Mutational analysis of a nanobody designed against a Chitinophaga DUF4348 domain-containing protein

The target was a DUF4348 domain-containing protein from Chitinophaga: MSRKRNRRVLLIFALLFYFFKSVGQQYSCCDREIKPFIEAFREAESGEMDYTDTFKKSIRLIFEKEFDDSIMVMLDDSIIYNSMIITNKPYAPRAKFIDVDYSMKKDTPYLVIKRADGKCIWFYLIPGHRVAYINYFKDPGVWMVELSNIHRQYI

The starting binder was a nanobody, numbered sequentially along its chain: QVQLVQSGGGLVQAGGSLRLSCAASVRLSRIVLMGWYRQAPGKQRELVADISGDGSTNYADSGKGRFTISRDNAKNTVYLQMNRLKPEDTAVYYCHALAFRSRNPEAWGQGTQVTVSS

Predicted complex (target, then binder):
Amino acid sequence: MSRKRNRRVLLIFALLFYFFKSVGQQYSCCDREIKPFIEAFREAESGEMDYTDTFKKSIRLIFEKEFDDSIMVMLDDSIIYNSMIITNKPYAPRAKFIDVDYSMKKDTPYLVIKRADGKCIWFYLIPGHRVAYINYFKDPGVWMVELSNIHRQYI
Amino acid sequence: QVQLVQSGGGLVQAGGSLRLSCAASVRLSRIVLMGWYRQAPGKQRELVADISGDGSTNYADSGKGRFTISRDNAKNTVYLQMNRLKPEDTAVYYCHALAFRSRNPEAWGQGTQVTVSS
């Protein structure tokens, strides 16, 4: 009895370790990787929207200005968006919003955001942080991601 | 909103040294990446060196082995030490930073002239 339970527990930990290693391998797909910034929970100021809800499994991705790129977004390993994002033109929106519903997920999923040139970033979805501000800077070729509980207003 | 204050440029003889400084208006813990670009007349702007929030450094080939980037968190300042300067290093040097928690995360300094005479 106890030996079978110990083997099953060890197998579960081995599978979890393998899973985390695989996610870490995706993290290395960028030349220069900058960890996402996690903003401390704060109160909304005038003109801002409070997106805090630790039980709601959804996040808004906000691709800020300077995009003219083919972008792929994956939830875990499933493609949920694969198209052009244009935010760097006078006639284009100042930001592109992509709403991701992950209510079907039992554990803590991750997102991968990838450019056509293969440069990517990944991060875990954090309860209560339901807004992600996403930028890419070609000089020097880095992603910048900020997770927040606040939806800021653009001027 | 991040503002960058540059100092330390000027005229120097070939073989000499200069140290450029760039002070940020925010704590360096908010800085994702900070460093220098340069632009010579008639040339495109090019990376010289940068340093990330975790202390990792990156150098362009043109200054590798002669230039050193460093930071002082207490002063919110990043330094570029340039040794064994050559006339080819003559350019306007621009401080550059990417910061979290900013409506405009990218900031550029006003530029400082570095002139290396032969």

All structures were modeled, so every effect on binding described here is a prediction and not a measurement.

The first round placed leucine instead of the binder's Arg101, in CDR3, and predicted affinity rose. The arginine had rested against target Phe37 and Glu39, formed a salt bridge with Glu39 and made a backbone hydrogen bond to target Glu146. Leucine gave up the salt bridge but kept the rest, suggesting that nonpolar contact here could be worth more than an exposed ion pair. Nearby, binder Leu98 gained contact with target Met144 as binder Pro105 lost it. The variant became the current lead.

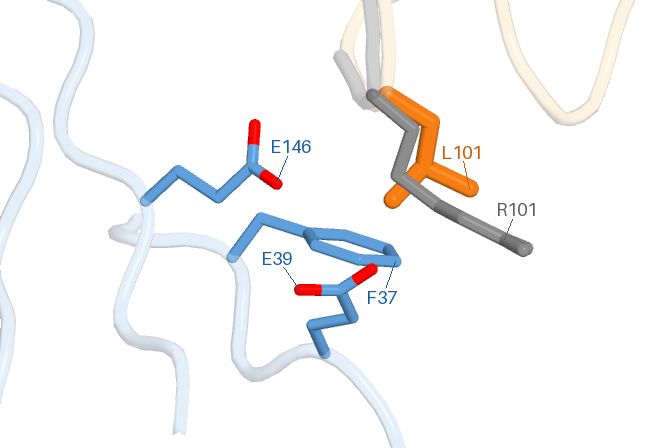
Leucine in place of binder Arg101 beside target Phe37, Glu39 and Glu146, with the old side chain gray, the new one orange and target residues blue. Each close-up shows one of several predicted models, with close polar atoms joined by dashes; only those that persist from model to model count as bonds in the text.

The second round introduced isoleucine in place of Leu98 and leucine in place of Phe100, both in CDR3. This variant ranked higher. Ile98 lay against target Phe137 and Met144, as its predecessor had. Phe100 had touched target Ile34, Phe37 and Met144, whereas Leu100 touched Phe37 and Glu146. Branched aliphatic side chains may fit this largely hydrophobic surface well, although the two effects could not be separated. Both mutations joined Leu101 in the current lead.

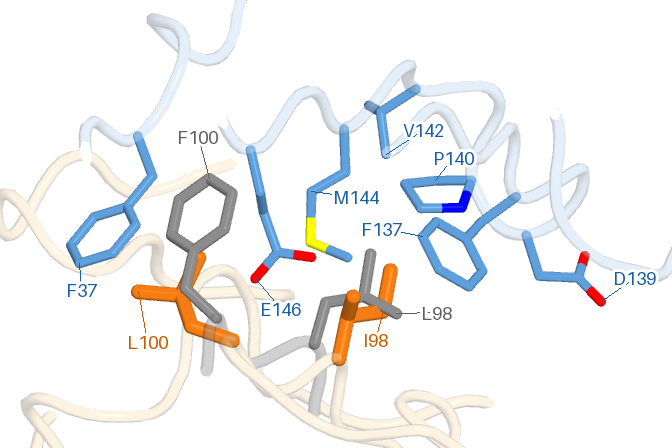
Isoleucine in place of Leu98 and leucine in place of Phe100, with target residues including Phe37, Phe137, Met144 and Glu146.

Arginine in place of Ile98, leucine in place of Ala99 and phenylalanine in place of Leu100 were tested together in the third round. Predicted binding was sharply reduced, and no reliable complex was obtained. In the lead, Ile98 covered target Phe137 and Met144, while Ala99 only grazed Met144. Phe100 had been tolerated earlier, so a charge on this hydrophobic patch or extra bulk at position 99 was the likelier cause.

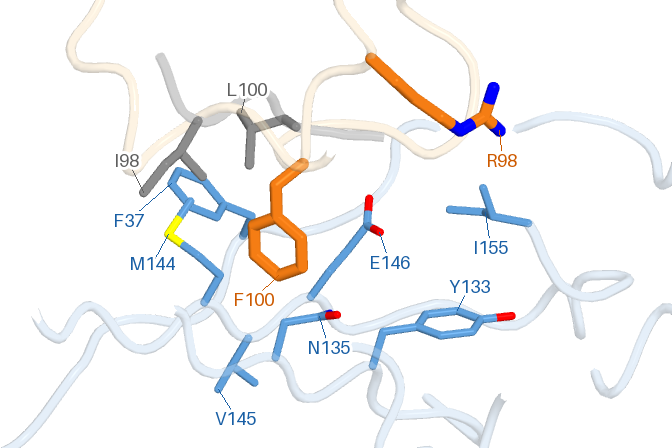
Arginine in place of Ile98 and phenylalanine in place of Leu100, with target residues including Phe37, Met144 and Glu146.

In the fourth round, tryptophan replaced both Asn58 in CDR2 and Pro105 in CDR3, and the design underperformed in silico. Position 58 stayed against target Arg32. Pro105 had contacted target Phe137 and Met144; the larger indole kept Phe137 but traded Met144 for Glu64 and Lys65. Binder Glu106 gained a salt bridge to Lys65, yet binder Leu101 lost its hold on target Phe37, Glu39 and Glu146. The loop may have shifted to accommodate the tryptophan.

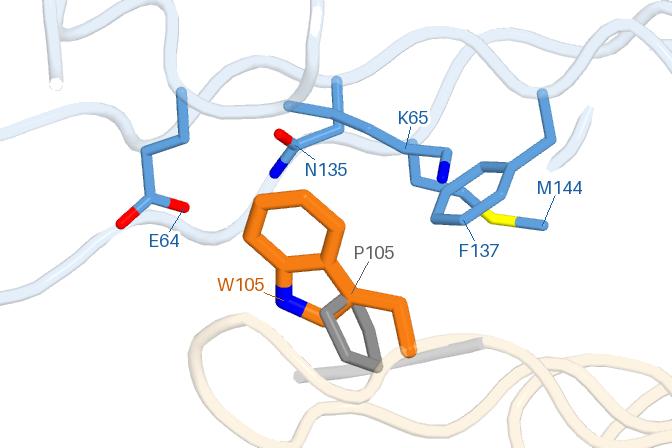
Tryptophan in place of Pro105, with target residues including Glu64, Lys65, Phe137 and Met144.

The fifth round paired aspartate in place of Asn58 with leucine in place of Arg103, in CDR3. Predicted affinity fell steeply, and the binder could not be placed with confidence. Both changes looked reasonable electrostatically, since position 58 adjoined target Arg32 and binder Arg103 sat near the like charge of target Arg152. However, Arg103 had also leaned on Arg152 and hydrogen-bonded to the backbone of target Gln153. A leucine side chain cannot form such a bond, which may have mattered more.

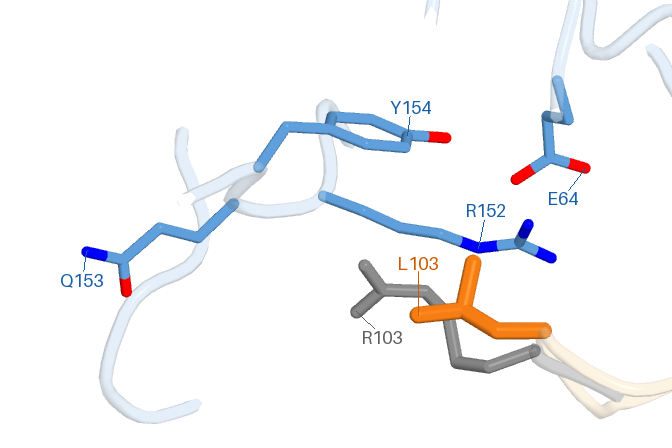
Leucine in place of Arg103, overlaid on the earlier design's pose, with target Glu64, Arg152, Gln153 and Tyr154.

The sixth round made a single mutation in CDR1, phenylalanine in place of Leu33, which was predicted to impair binding severely. Leu33 had nestled against target Pro140, whereas the variant had no dependable binding pose. Both side chains are hydrophobic, so the site probably lacked room for a rigid aromatic ring.

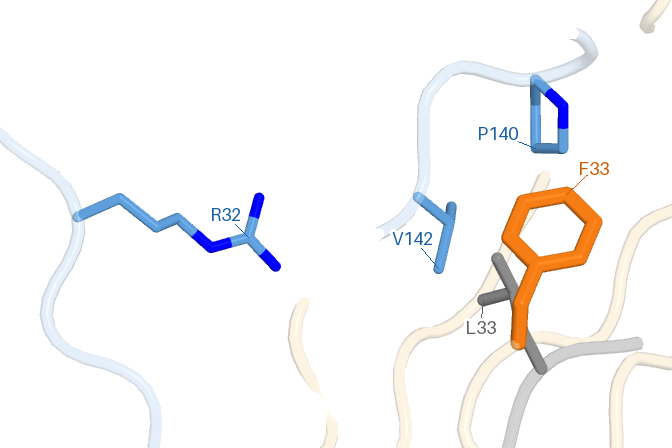
Phenylalanine in place of Leu33, with target Arg32, Pro140 and Val142.

With tyrosine in place of Asn58 and serine in place of Arg103, the seventh-round design ranked far lower. Tyr58 retained the contact with target Arg32. The short serine made no lasting contact with the target, forfeiting both the contact with Arg152 and the hydrogen bond to Gln153, and binder Leu101 slipped off target Phe37. As in the fifth round, the reach of Arg103 appeared useful, though position 58 had again changed alongside it.

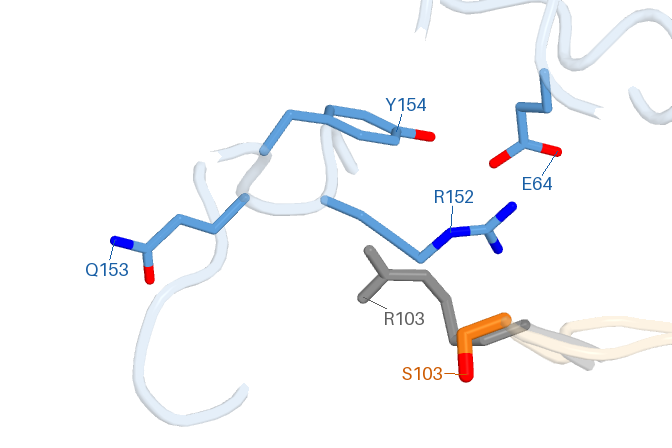
Serine in place of Arg103, with target Glu64, Arg152, Gln153 and Tyr154.

The eighth round combined tyrosine in place of Asn58 with two CDR3 mutations, asparagine in place of Ala99 and tyrosine in place of Asn104. It underperformed by a wide margin in silico. Tyr58 again met target Arg32, Asn99 lost the alanine's faint contact with target Met144, and position 104 still only brushed target Lys65. Larger changes occurred elsewhere: binder Val32 moved from target Ile34 to Met144, and binder Leu100 and Leu101 both lost target Glu146. Residues that scarcely touch the target may therefore still help to position the loops.

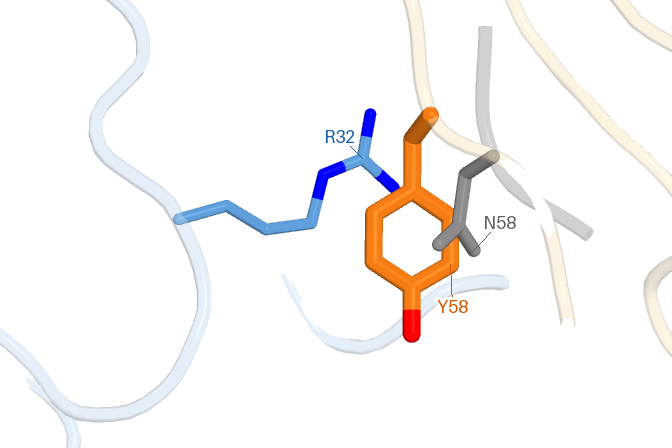
Tyrosine in place of Asn58, with target Arg32.

Alanine took the place of Leu101 in the ninth round, and predicted binding was greatly reduced. The backbone hydrogen bond to target Glu146 survived, but a methyl group could not reach target Phe37 or Glu39. Binder Arg103 also drew away from target Arg152. This single mutation indicated that position 101 needed a side chain long enough to cover its neighbors on the target.

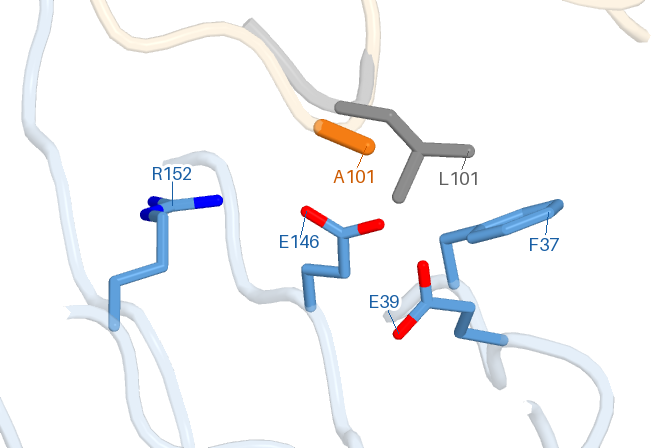
Alanine in place of Leu101, with target Phe37, Glu39, Glu146 and Arg152.

The tenth round restored arginine in place of Leu101, and predicted affinity fell. Arginine made the same contacts as leucine with target Phe37, Glu39 and Glu146, this time without a salt bridge. The contacts alone did not explain the loss, although partly burying a charged, flexible side chain may carry a cost. The result agreed with the first round.

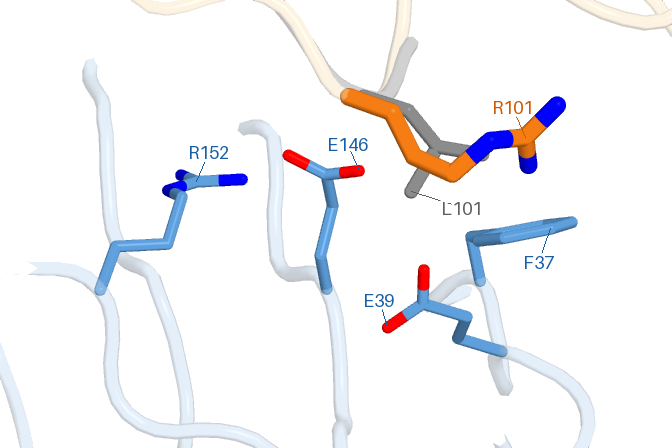
Arginine in place of Leu101, with target Phe37, Glu39, Glu146 and Arg152.

Tyrosine in place of Asn58 and tryptophan in place of Pro105 made up the eleventh round, which ranked lower than the current lead. Tyr58 stayed on target Arg32, while Trp105 again left target Met144 for Glu64 and Lys65, and binder Glu106 again paired with Lys65. Leu101 held its contacts this time, but binder Val32 lost target Ile34 and binder Arg103 no longer leaned on target Arg152. In neither Trp105 design did the added contacts bring a net benefit.

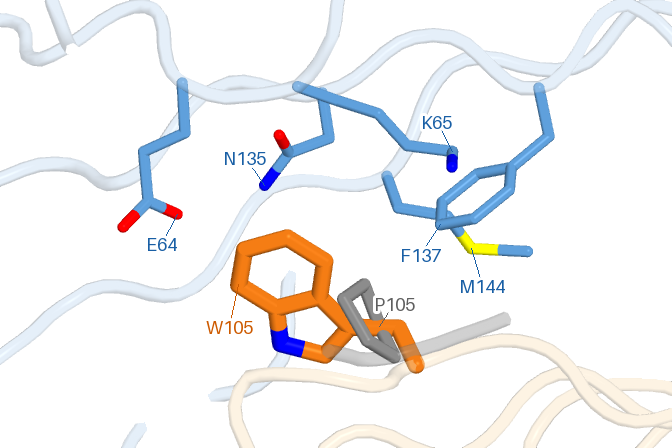
Tryptophan in place of Pro105, with target residues including Glu64, Lys65, Phe137 and Met144.

The twelfth round introduced tryptophan in place of Leu33, glutamate in place of Asp50 in CDR2, and alanine in place of Pro105. Predicted affinity dropped sharply, and modeling gave no trustworthy complex. The original residues had supplied contact with target Pro140, a salt bridge to target Arg32, and contact with target Phe137 and Met144, respectively. Crowding at position 33 would match the sixth round, but a lengthened acid or the loss of proline could also have contributed.

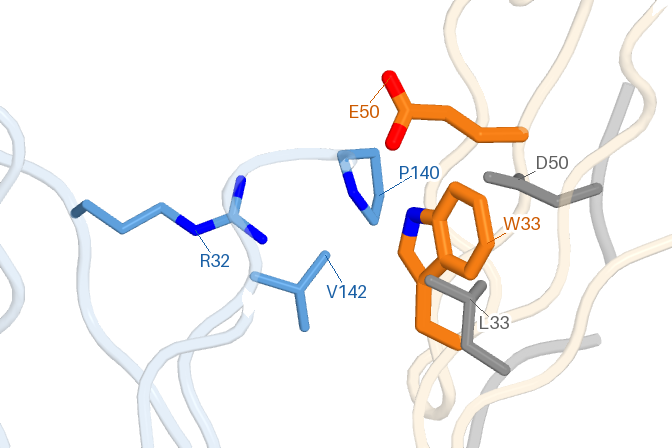
Tryptophan in place of Leu33 and glutamate in place of Asp50, with target Arg32, Pro140 and Val142.

In the thirteenth round, proline replaced both Leu33 and Leu100, and leucine replaced Ile98. The combination was predicted to impair binding greatly and left the pose uncertain. Leu98 had been compatible with target Phe137 and Met144 earlier, which pointed to the prolines. Proline restricts the backbone and lacks an amide hydrogen, so it may have distorted the segments that had met target Pro140, Phe37 and Glu146.

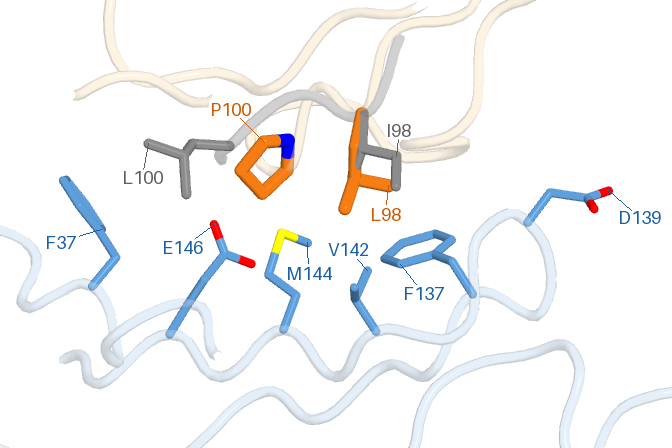
Leucine in place of Ile98 and proline in place of Leu100, overlaid on the earlier design's pose, with target residues including Phe37, Phe137, Met144 and Glu146.

Lysine in place of Leu101, the fourteenth round's only mutation, underperformed in silico. It formed a salt bridge with target Glu39 and kept the backbone hydrogen bond to target Glu146, but lost target Phe37. Once again, an ion pair at this position did not appear to make up for leucine's nonpolar surface.

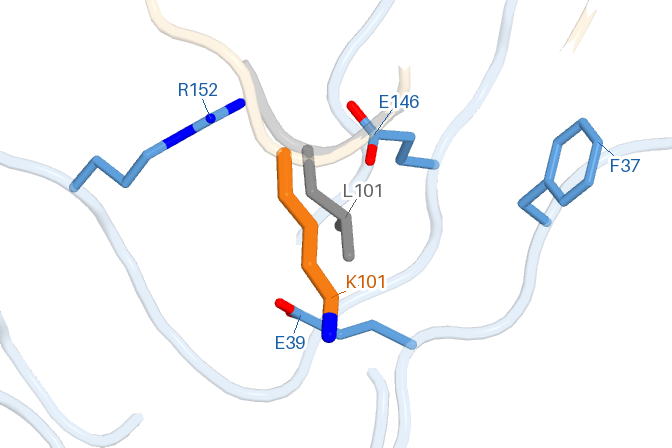
Lysine in place of Leu101, with target Phe37, Glu39, Glu146 and Arg152.

The fifteenth round put glycine in place of Ser102 and alanine in place of Pro105, both in CDR3, and the variant ranked much lower. Gly102, like the serine, only skimmed the target near Arg152. Ala105 did not maintain proline's contacts with target Phe137 and Met144, and binder Leu101 lost target Phe37, Glu39 and Glu146. Both mutations add backbone freedom, so a loosened loop was a plausible explanation.

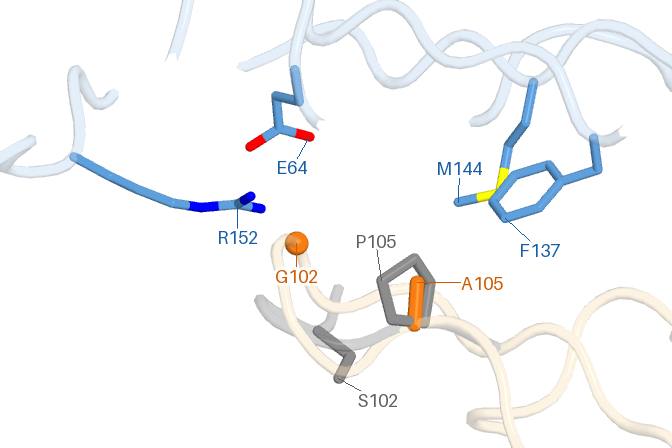
Glycine in place of Ser102 and alanine in place of Pro105, with target Glu64, Phe137, Met144 and Arg152.

The sixteenth round combined phenylalanine in place of Val32 in CDR1, arginine in place of Gly53 in CDR2, and arginine in place of Leu101. Predicted binding was improved. Val32 had touched only target Ile34, whereas Phe32 spanned Ile34 and Met144. Gly53 had made no stable contact, but Arg53 lay against target Phe37. Arg101 left Phe37, kept its backbone bond to target Glu146 and formed a salt bridge with target Glu39, though near the like charge of target Arg42. Because Arg101 alone had ranked lower, the gain probably involved Phe32, Arg53 or both, with Arg53 perhaps taking over the coverage of Phe37. All three mutations were kept.

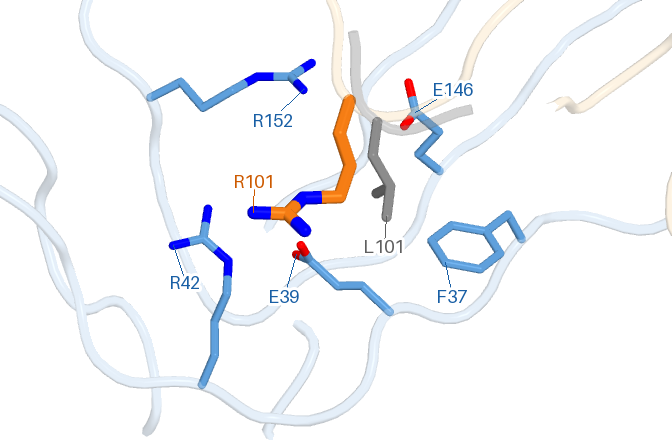
Arginine in place of Leu101, with target Phe37, Glu39, Arg42, Glu146 and Arg152.

This design was the best overall, with a confidently modeled interface, and it ranked far higher than the starting nanobody. It differed from the start by Phe32, Arg53, Ile98 and Leu100, position 101 having returned to arginine.

Its sequence was: QVQLVQSGGGLVQAGGSLRLSCAASVRLSRIFLMGWYRQAPGKQRELVADISRDGSTNYADSGKGRFTISRDNAKNTVYLQMNRLKPEDTAVYYCHAIALRSRNPEAWGQGTQVTVSS

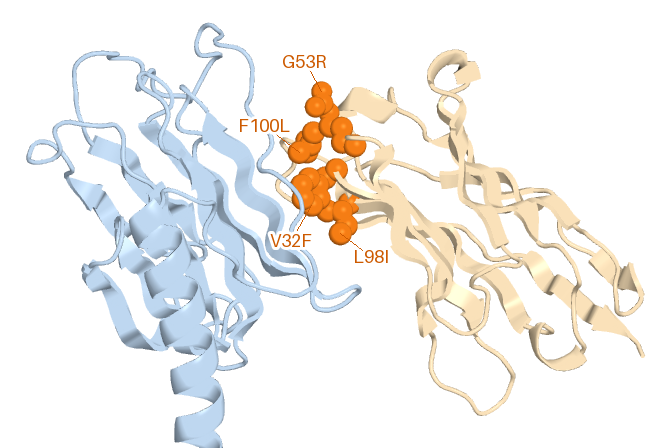
The final complex, with the target pale blue, the binder pale orange and side chains that differ from the start as orange spheres.

Overall, the predictions favored close coverage of the target's hydrophobic Ile34, Phe37, Phe137, Pro140 and Met144. The best binder supplied this with an aromatic ring at position 32, medium-sized aliphatic side chains at 33, 98 and 100, the long side chain of Arg53, and proline at 105. Around that patch, binder Asp50 paired with target Arg32, the backbone at binder position 101 bonded to target Glu146, and binder Arg103 reached the backbone of target Gln153. Position 101 needed a long side chain, with leucine preferred in single comparisons and arginine succeeding alongside Phe32 and Arg53. The predictions disfavored phenylalanine at 33 and alanine at 101 most directly. On the weaker evidence of combined mutations, they also argued against a charge at 98, new prolines at 33 or 100, larger residues at 99, and replacement of Asn58, Arg103 or Pro105.